A binder for this site on a pyridoxamine 5'-phosphate oxidase family protein had to deal with greasy and charged groups lying side by side. A target helix presented phenylalanines among acidic residues, while the neighbouring strands and loops mixed methionines and small side chains with arginine, lysine and glutamate.

The target sequence: MEFVDCVKFANENPVAWLATVDGTQPRVRGMGMWYADETGFYFQTATMKDLVRQLQENGNVEFAFFKPDEMVGTMLRVSGEIEFLDDVEIKKKVLSDRPFLSEFGLTAESPELVIFRVSKGEAHFWDWENNLNPKDIIKFGYDRD

The starting design, a 92-residue minibinder: SSLILQLPNIKDKHDKRVKRKFLKVFAKFLIALGQGKSLKVLNKYADQLRKIANKMKDKKIKRKLLKFTDAFANDPQVYKDNVPAIMFFLFD

Here is the predicted structure of the unmutated complex.
Amino acid sequence: MEFVDCVKFANENPVAWLATVDGTQPRVRGMGMWYADETGFYFQTATMKDLVRQLQENGNVEFAFFKPDEMVGTMLRVSGEIEFLDDVEIKKKVLSDRPFLSEFGLTAESPELVIFRVSKGEAHFWDWENNLNPKDIIKFGYDRD
Amino acid sequence: SSLILQLPNIKDKHDKRVKRKFLKVFAKFLIALGQGKSLKVLNKYADQLRKIANKMKDKKIKRKLLKFTDAFANDPQVYKDNVPAIMFFLFD
Repeated sequence: MEFVDCVKFANENPVAWLATVDGTQPRVRGMGMWYADETGFYFQTATMKDLVRQLQENGNVEFAFFKPDEMVGTMLRVSGEIEFLDDVEIKKKVLSDRPFLSEFGLTAESPELVIFRVSKGEAHFWDWENNLNPKDIIKFGYDRD
Repeated sequence: SSLILQLPNIKDKHDKRVKRKFLKVFAKFLIALGQGKSLKVLNKYADQLRKIANKMKDKKIKRKLLKFTDAFANDPQVYKDNVPAIMFFLFD
């Protein structure tokens, strides 16, 4: 399994269960991931969510995607540190991809609109067949130095 | 001001209740959309949303809720792939 397989799996199963750190307390919520590509995993949220304050204080995250099958399913787990993105072009892209944001009155200039990505970190797959096997860690984002 | 900011800041007790009813029925609309229910089912929820929105005393918020409802009802397929994102965005 390579990083390209992680990207494909995340885009096909885009509900991410994303963990953050709130001081010493782990927090988790479901998110609809915006998209993933060779540059990382992209998320859209808004400033009124507790998640934004938590990420501002500690950018370390882990998130999981899950695809059920006939027996159990497959999970992809990804960890890394987030980067907030605030350039107008990426905000225009998310509004184009997610037209419901405009229906809430958000524009590319709205300070409430928050985008972050994980461009560097570690990932691994889990399934029942490999439950007792050592994890095969896939590192990503280190080649762009 | 944007709808995402106006809804949490509603102070009027009546309009707070209208907001809660609206969001409850909108969640049902989203579930039906994600399940692939017919336009007849979606339009039934849209009619309920318009009825609830028309009870809003604040005229700016009322107008925004009606425009919002029409956007989703007129072309629901535009939003179908976003249903999980909309649900987590609204109800987290």

All structures and outcomes here came from computation, and no affinity was measured. In the starting model, the binder met the target with its N-terminal segment, helix 4, helix 5 and its C-terminal tail. Each mutant was made from, and compared with, the best design up to that point, called the working design.

S1K, at the binder's N-terminus, was predicted to be neutral. Neither serine nor lysine kept a steady contact with the target from this loop position, so the added charge presumably had nothing to act on. The starting sequence remained the working design.

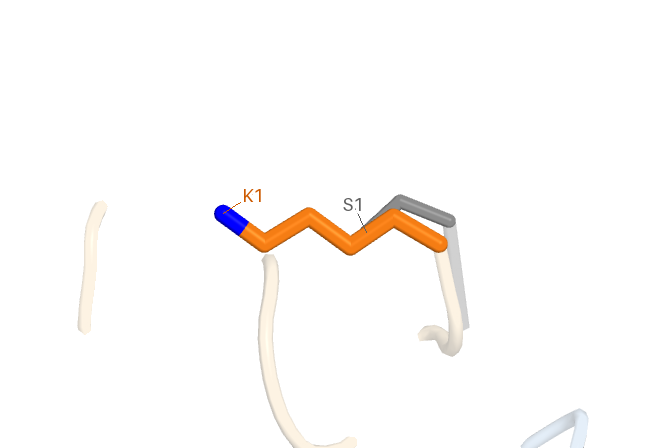
S1K is shown with no target residue near enough to draw; close-ups use gray for the old side chain, orange for the new and blue for the target. Here and below, any dashes link polar atoms that lie close in one sampled model; only those that persist from model to model count as bonds in the text.

V78K, in helix 5, was predicted to be beneficial and was carried forward. Lysine lay against target P99 as valine had, which its long hydrocarbon stem allows, and binder Y79 next door gained a hydrogen bond to target E103. The benefit may have come from that better-placed neighbour, since the lysine itself formed no salt bridge.

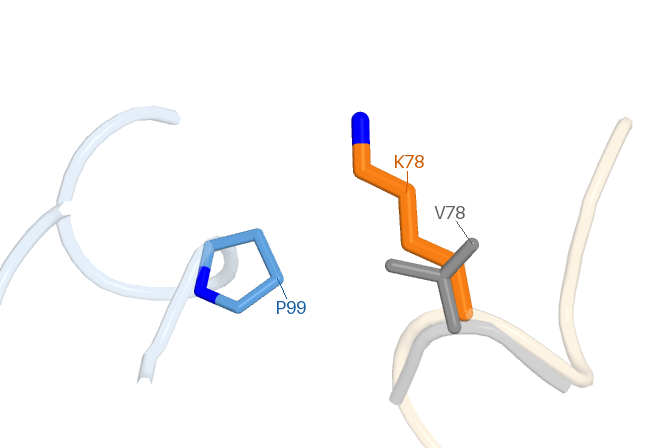
V78K is shown beside target P99.

The combination of K78A, A85E and L90A, all in helix 5, came out as strongly deleterious in the prediction. The original residues had touched target P99, F100 and F104, respectively, but the mutant could not be placed on the target with any confidence. Trimming two side chains while putting a carboxylate next to an aromatic ring plausibly undermined the nonpolar face of the helix, though no single mutation could be blamed.

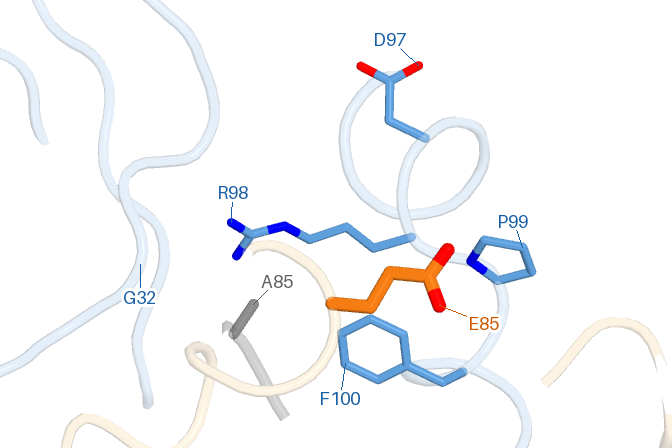
A85E is shown with target G32, D97, R98, P99 and F100.

S2P, in the N-terminal loop, was predicted to be beneficial and joined the working design. Serine had rested on target G105 and hydrogen-bonded to target E112. Proline kept only the G105 contact, and binder D92 also lost touch with target R29, so the contacts did not explain the gain. One possibility is that proline stiffened the backbone just ahead of binder L3 and I4, whose main chain hydrogen-bonded to that of target F104.

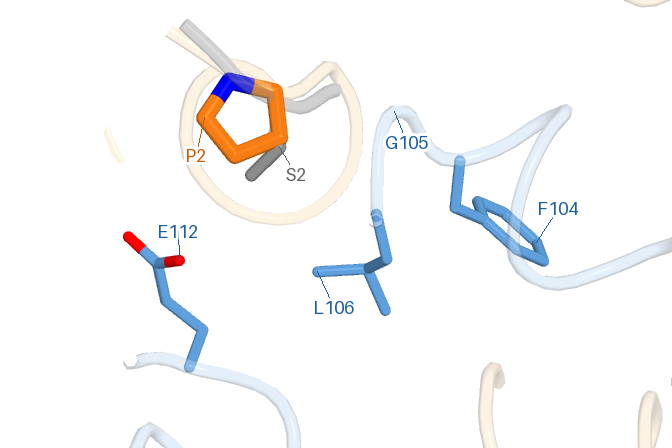
S2P is shown with target F104, G105, L106 and E112.

For L90Q in helix 5, the predicted effect was strongly deleterious. Leucine had sat against the ring of target F104. Glutamine left it, touching target M48 and hydrogen-bonding with target G30 and T47. Other contacts shifted too: binder I4 and L5 came off M48, and binder F89 lost its backbone hydrogen bond to target K49. The new polar interactions apparently could not make up for the disturbed hydrophobic packing, and L90 stayed.

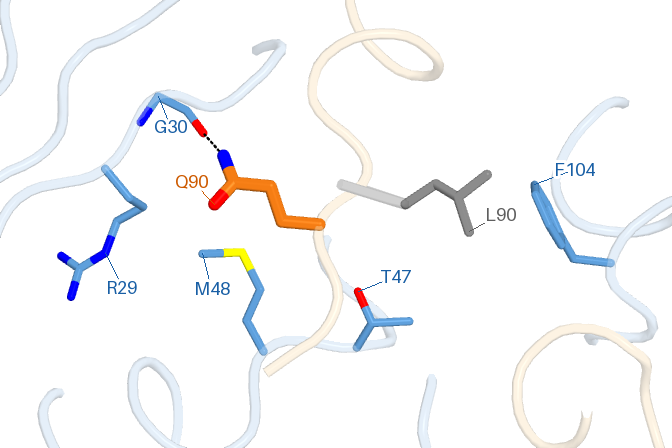
L90Q is shown among target R29, G30, T47, M48 and F104.

A mutant carrying F68L and A71P in helix 4, with N82E in helix 5, was predicted to be strongly deleterious and was dropped. Position 68 still touched target E103 and F104, position 71 still touched E103, and position 82 still met target R98 and F100, so the contacts offered little explanation. Proline may have strained helix 4, and glutamate may have been repelled by nearby target D97, but neither was tested alone.

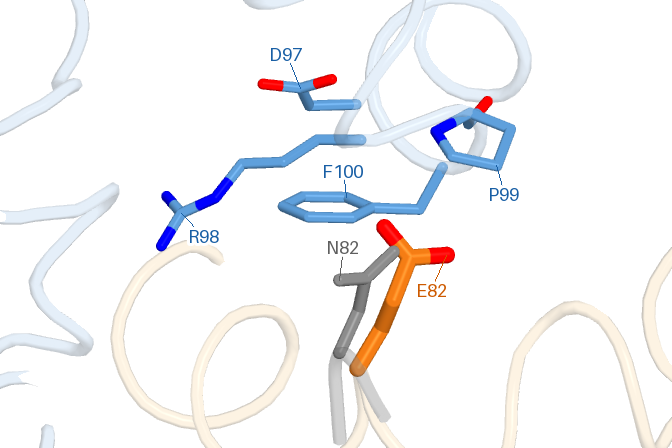
N82E is shown with target D97, R98, P99 and F100.

L90F was predicted to be strongly deleterious, leaving the working design unchanged. Phenylalanine contacted target F104 just as leucine had, so no lost partner accounted for the result. Taken with the glutamine mutant, this suggested that position 90 needed leucine's shape as well as its hydrophobicity, and that a larger, flat ring fitted poorly.

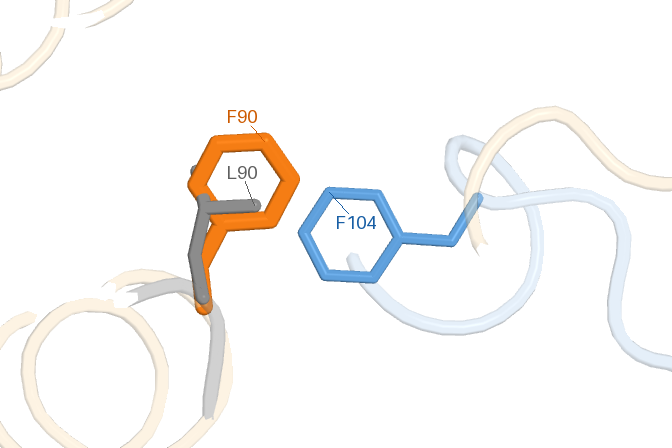
L90F is shown next to target F104.

The prediction for F89D, in helix 5, was deleterious. Phenylalanine had reached across target T45, A46, F100, L101 and F104, with its backbone hydrogen-bonded to target K49. Aspartate exchanged all of that for a hydrogen bond to target Q44, and binder L5 lost contact with target M48. A short, charged group probably left this largely nonpolar hollow unfilled while being costly to strip of water. F89 was retained.

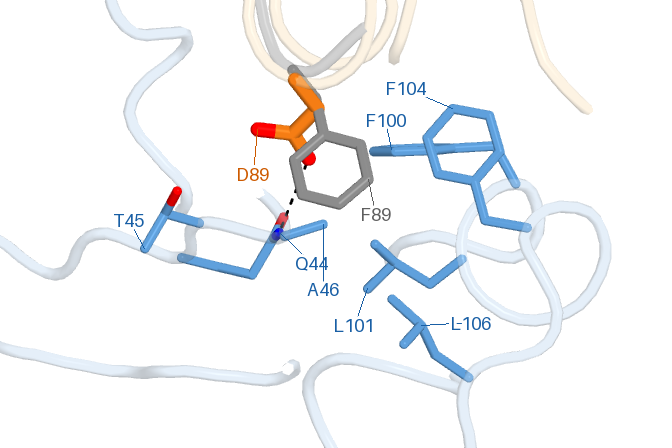
F89D is shown with target Q44, T45, A46, F100, L101, F104 and L106.

Together, P8A in helix 1, K60D in helix 4 and F88L in helix 5 were predicted to be beneficial, and all three entered the working design. Alanine touched target M48, where proline had made no lasting contact. Leucine kept target V15, G30 and M31 but gave up W17, and neither residue at position 60 engaged the target. Elsewhere, binder P2 picked up target L106 and E112, while binder F89 lost target L101. Removing a proline from helix 1 may have helped the N-terminal segment settle, but the credit belonged to the set.

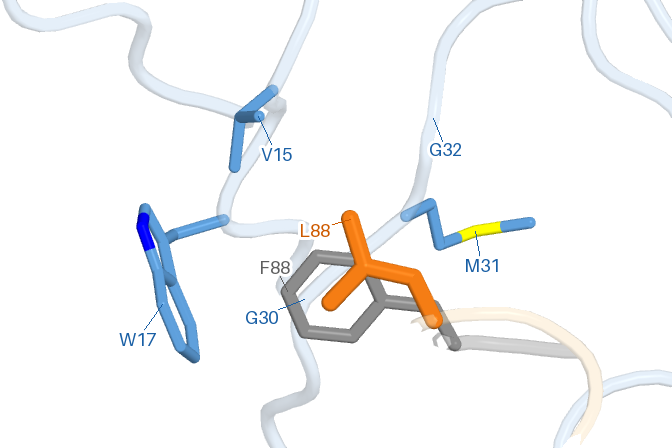
F88L is shown with target V15, W17, G30, M31 and G32.

F68Q in helix 4, combined with Y79L and I86L in helix 5, was computed to be strongly deleterious and was not kept. Glutamine gained a hydrogen bond to the backbone of target E103 but lost target F104. Tyrosine had spanned target P99, F100 and E103 and hydrogen-bonded to E103, whereas L79 reached only F100. L86 stayed on F100 like the isoleucine before it. Reduced aromatic coverage of the target helix was a likely cause, although the mutations were not separated.

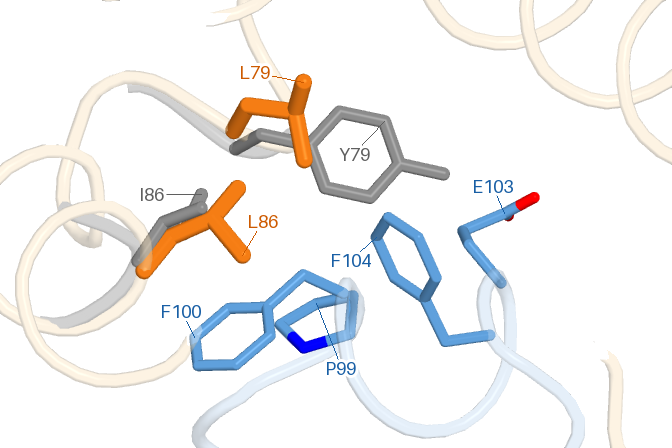
Y79L and I86L are shown with target P99, F100, E103 and F104.

N82K, in helix 5, was predicted to be deleterious. Lysine still lay against target F100 but lacked the hydrogen bond that asparagine made to the backbone of target D97 in the working design. Binder D92 also lost its backbone hydrogen bond to target K49. The position seemed to suit a compact hydrogen-bonding group better than a long, charged one, and asparagine stayed.

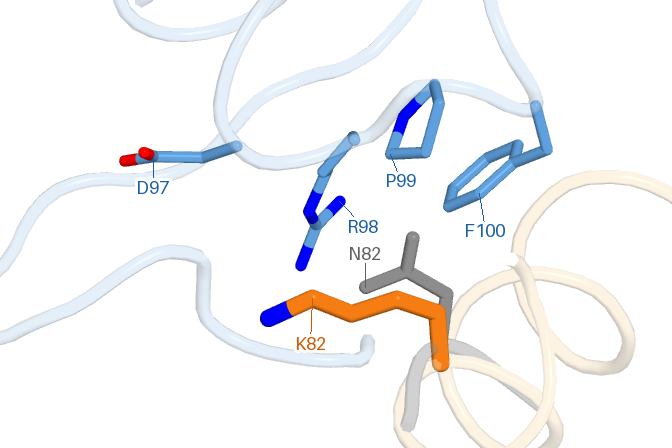
N82K is shown beside target D97, R98, P99 and F100.

With A8V in helix 1, the predicted effect was neutral. Valine touched target M48 as alanine did, and its extra bulk found no new partner. The working design kept alanine.

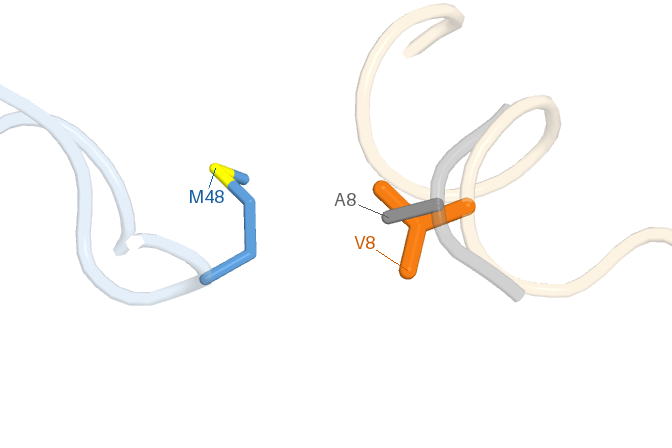
A8V is shown next to target M48.

F68L in helix 4, with N82H and L88M in helix 5, was predicted to be neutral and was not adopted. Leucine preserved the contacts with target E103 and F104. Histidine kept target F100 and the hydrogen bond to the D97 backbone, and added P99. Methionine stayed on target G30 and M31 while trading V15 for W17. Each replacement seemed able to do its predecessor's job, though opposing effects could have cancelled. This also made F68L a less likely culprit in its earlier combination with A71P and N82E.

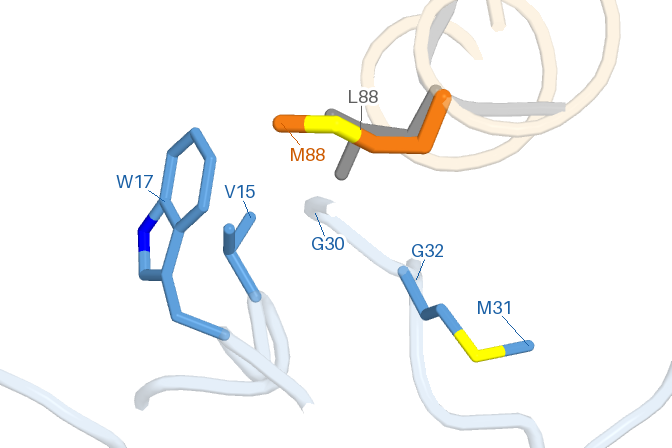
L88M is shown with target V15, W17, G30, M31 and G32.

At the binder's C-terminus, D92S was computed to be neutral. Serine gave up aspartate's contact with target R29, gained a hydrogen bond to the backbone of target G30, and kept the bond from its own backbone to target K49. The side-chain charge therefore looked dispensable, although D92 remained in the working design.

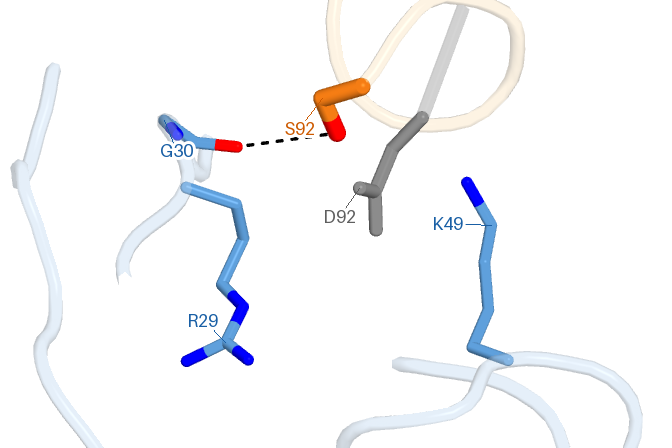
D92S is shown with target R29, G30 and K49.

I86K, in helix 5, was predicted to be strongly deleterious and was discarded. Isoleucine had packed against target F100, whereas lysine only grazed F100 and R98. Binder A85 also lost F100, and new contacts from binder M87 to F100 and binder L7 to target F104 did not compensate. Unlike position 78, this spot probably needed a nonpolar side chain to cover the aromatic ring.

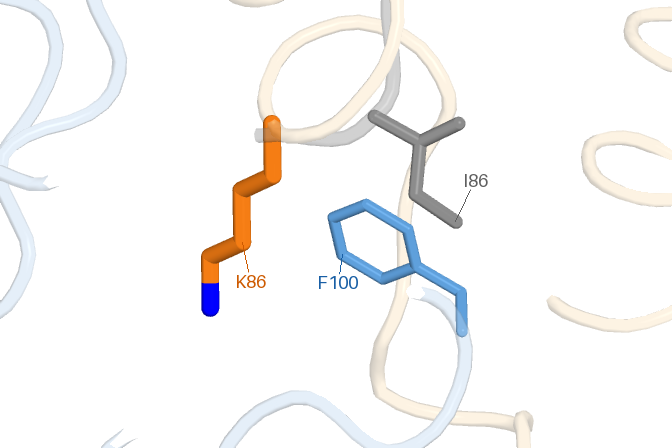
I86K is shown beside target F100.

P2I and I4L near the N-terminus, together with D92I at the C-terminus, were predicted to be deleterious and were not carried forward. I2 kept target G105, L106 and E112, and L4 kept target M48, F104 and L106 along with the main-chain hydrogen bond to F104. I92 lost target R29 and the hydrogen bond to target K49, and merely brushed G30 and K49. A loosened tail or the loss of proline's rigidity could have been responsible, but this mutant could not distinguish them.

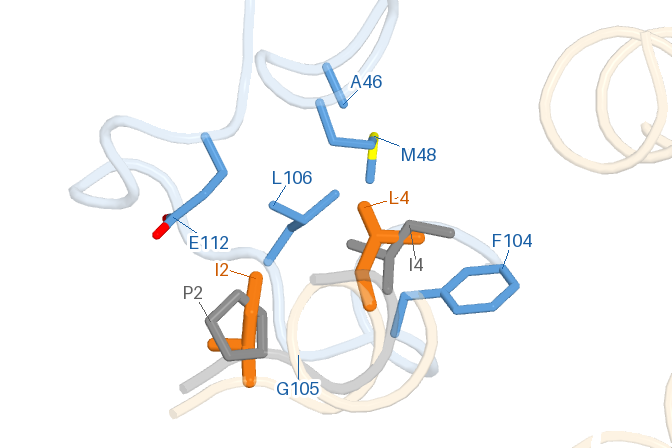
I4L and P2I are shown with target A46, M48, F104, G105, L106 and E112.

The best design overall carried S2P, P8A, K60D, V78K and F88L. It was predicted to be far better than the start, and its interface was modelled with confidence.

Its sequence: SPLILQLANIKDKHDKRVKRKFLKVFAKFLIALGQGKSLKVLNKYADQLRKIANKMKDKDIKRKLLKFTDAFANDPQKYKDNVPAIMLFLFD

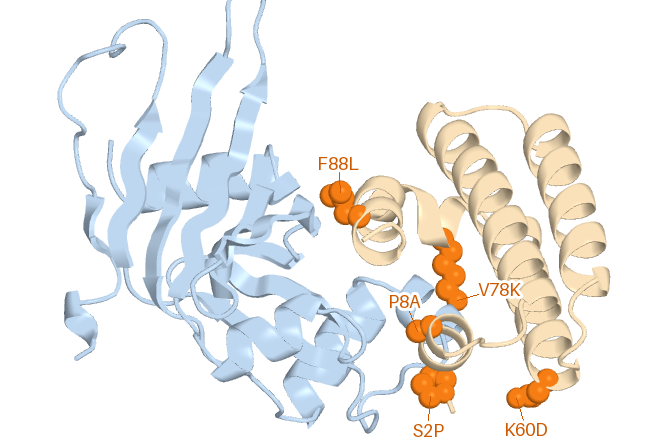
The whole final complex is shown with the target in pale blue, the binder in pale orange and the side chains that differ from the start as orange spheres.

Above all, the predictions favored well-fitted nonpolar cover for target F100 and F104. On the binder, that meant isoleucine at 86, leucine at 90 and a phenylalanine at 89 reaching toward target T45 and A46. A small A85, a hydrophobic residue at 68 and a Y79 hydrogen-bonded to target E103 completed that face, though these were only varied in combinations. At the N-terminus, the models favored proline at 2, main-chain hydrogen bonds from L3 and I4 to target F104, and alanine or valine at 8 against target M48.

Around that core, the favored designs had lysine at 78, a compact side chain at 82 able to bond to the backbone of target D97, leucine or methionine at 88 over the target strands, and a small polar residue at 92 that preserved the backbone bond to target K49. The changes to avoid, according to the predictions, were charge at 82, 86 or 89 (and possibly 85), a polar or aromatic replacement for L90, and probably proline within helix 4. Where a mutant traded packing on the target's phenylalanines for new hydrogen bonds, it was predicted to fare worse.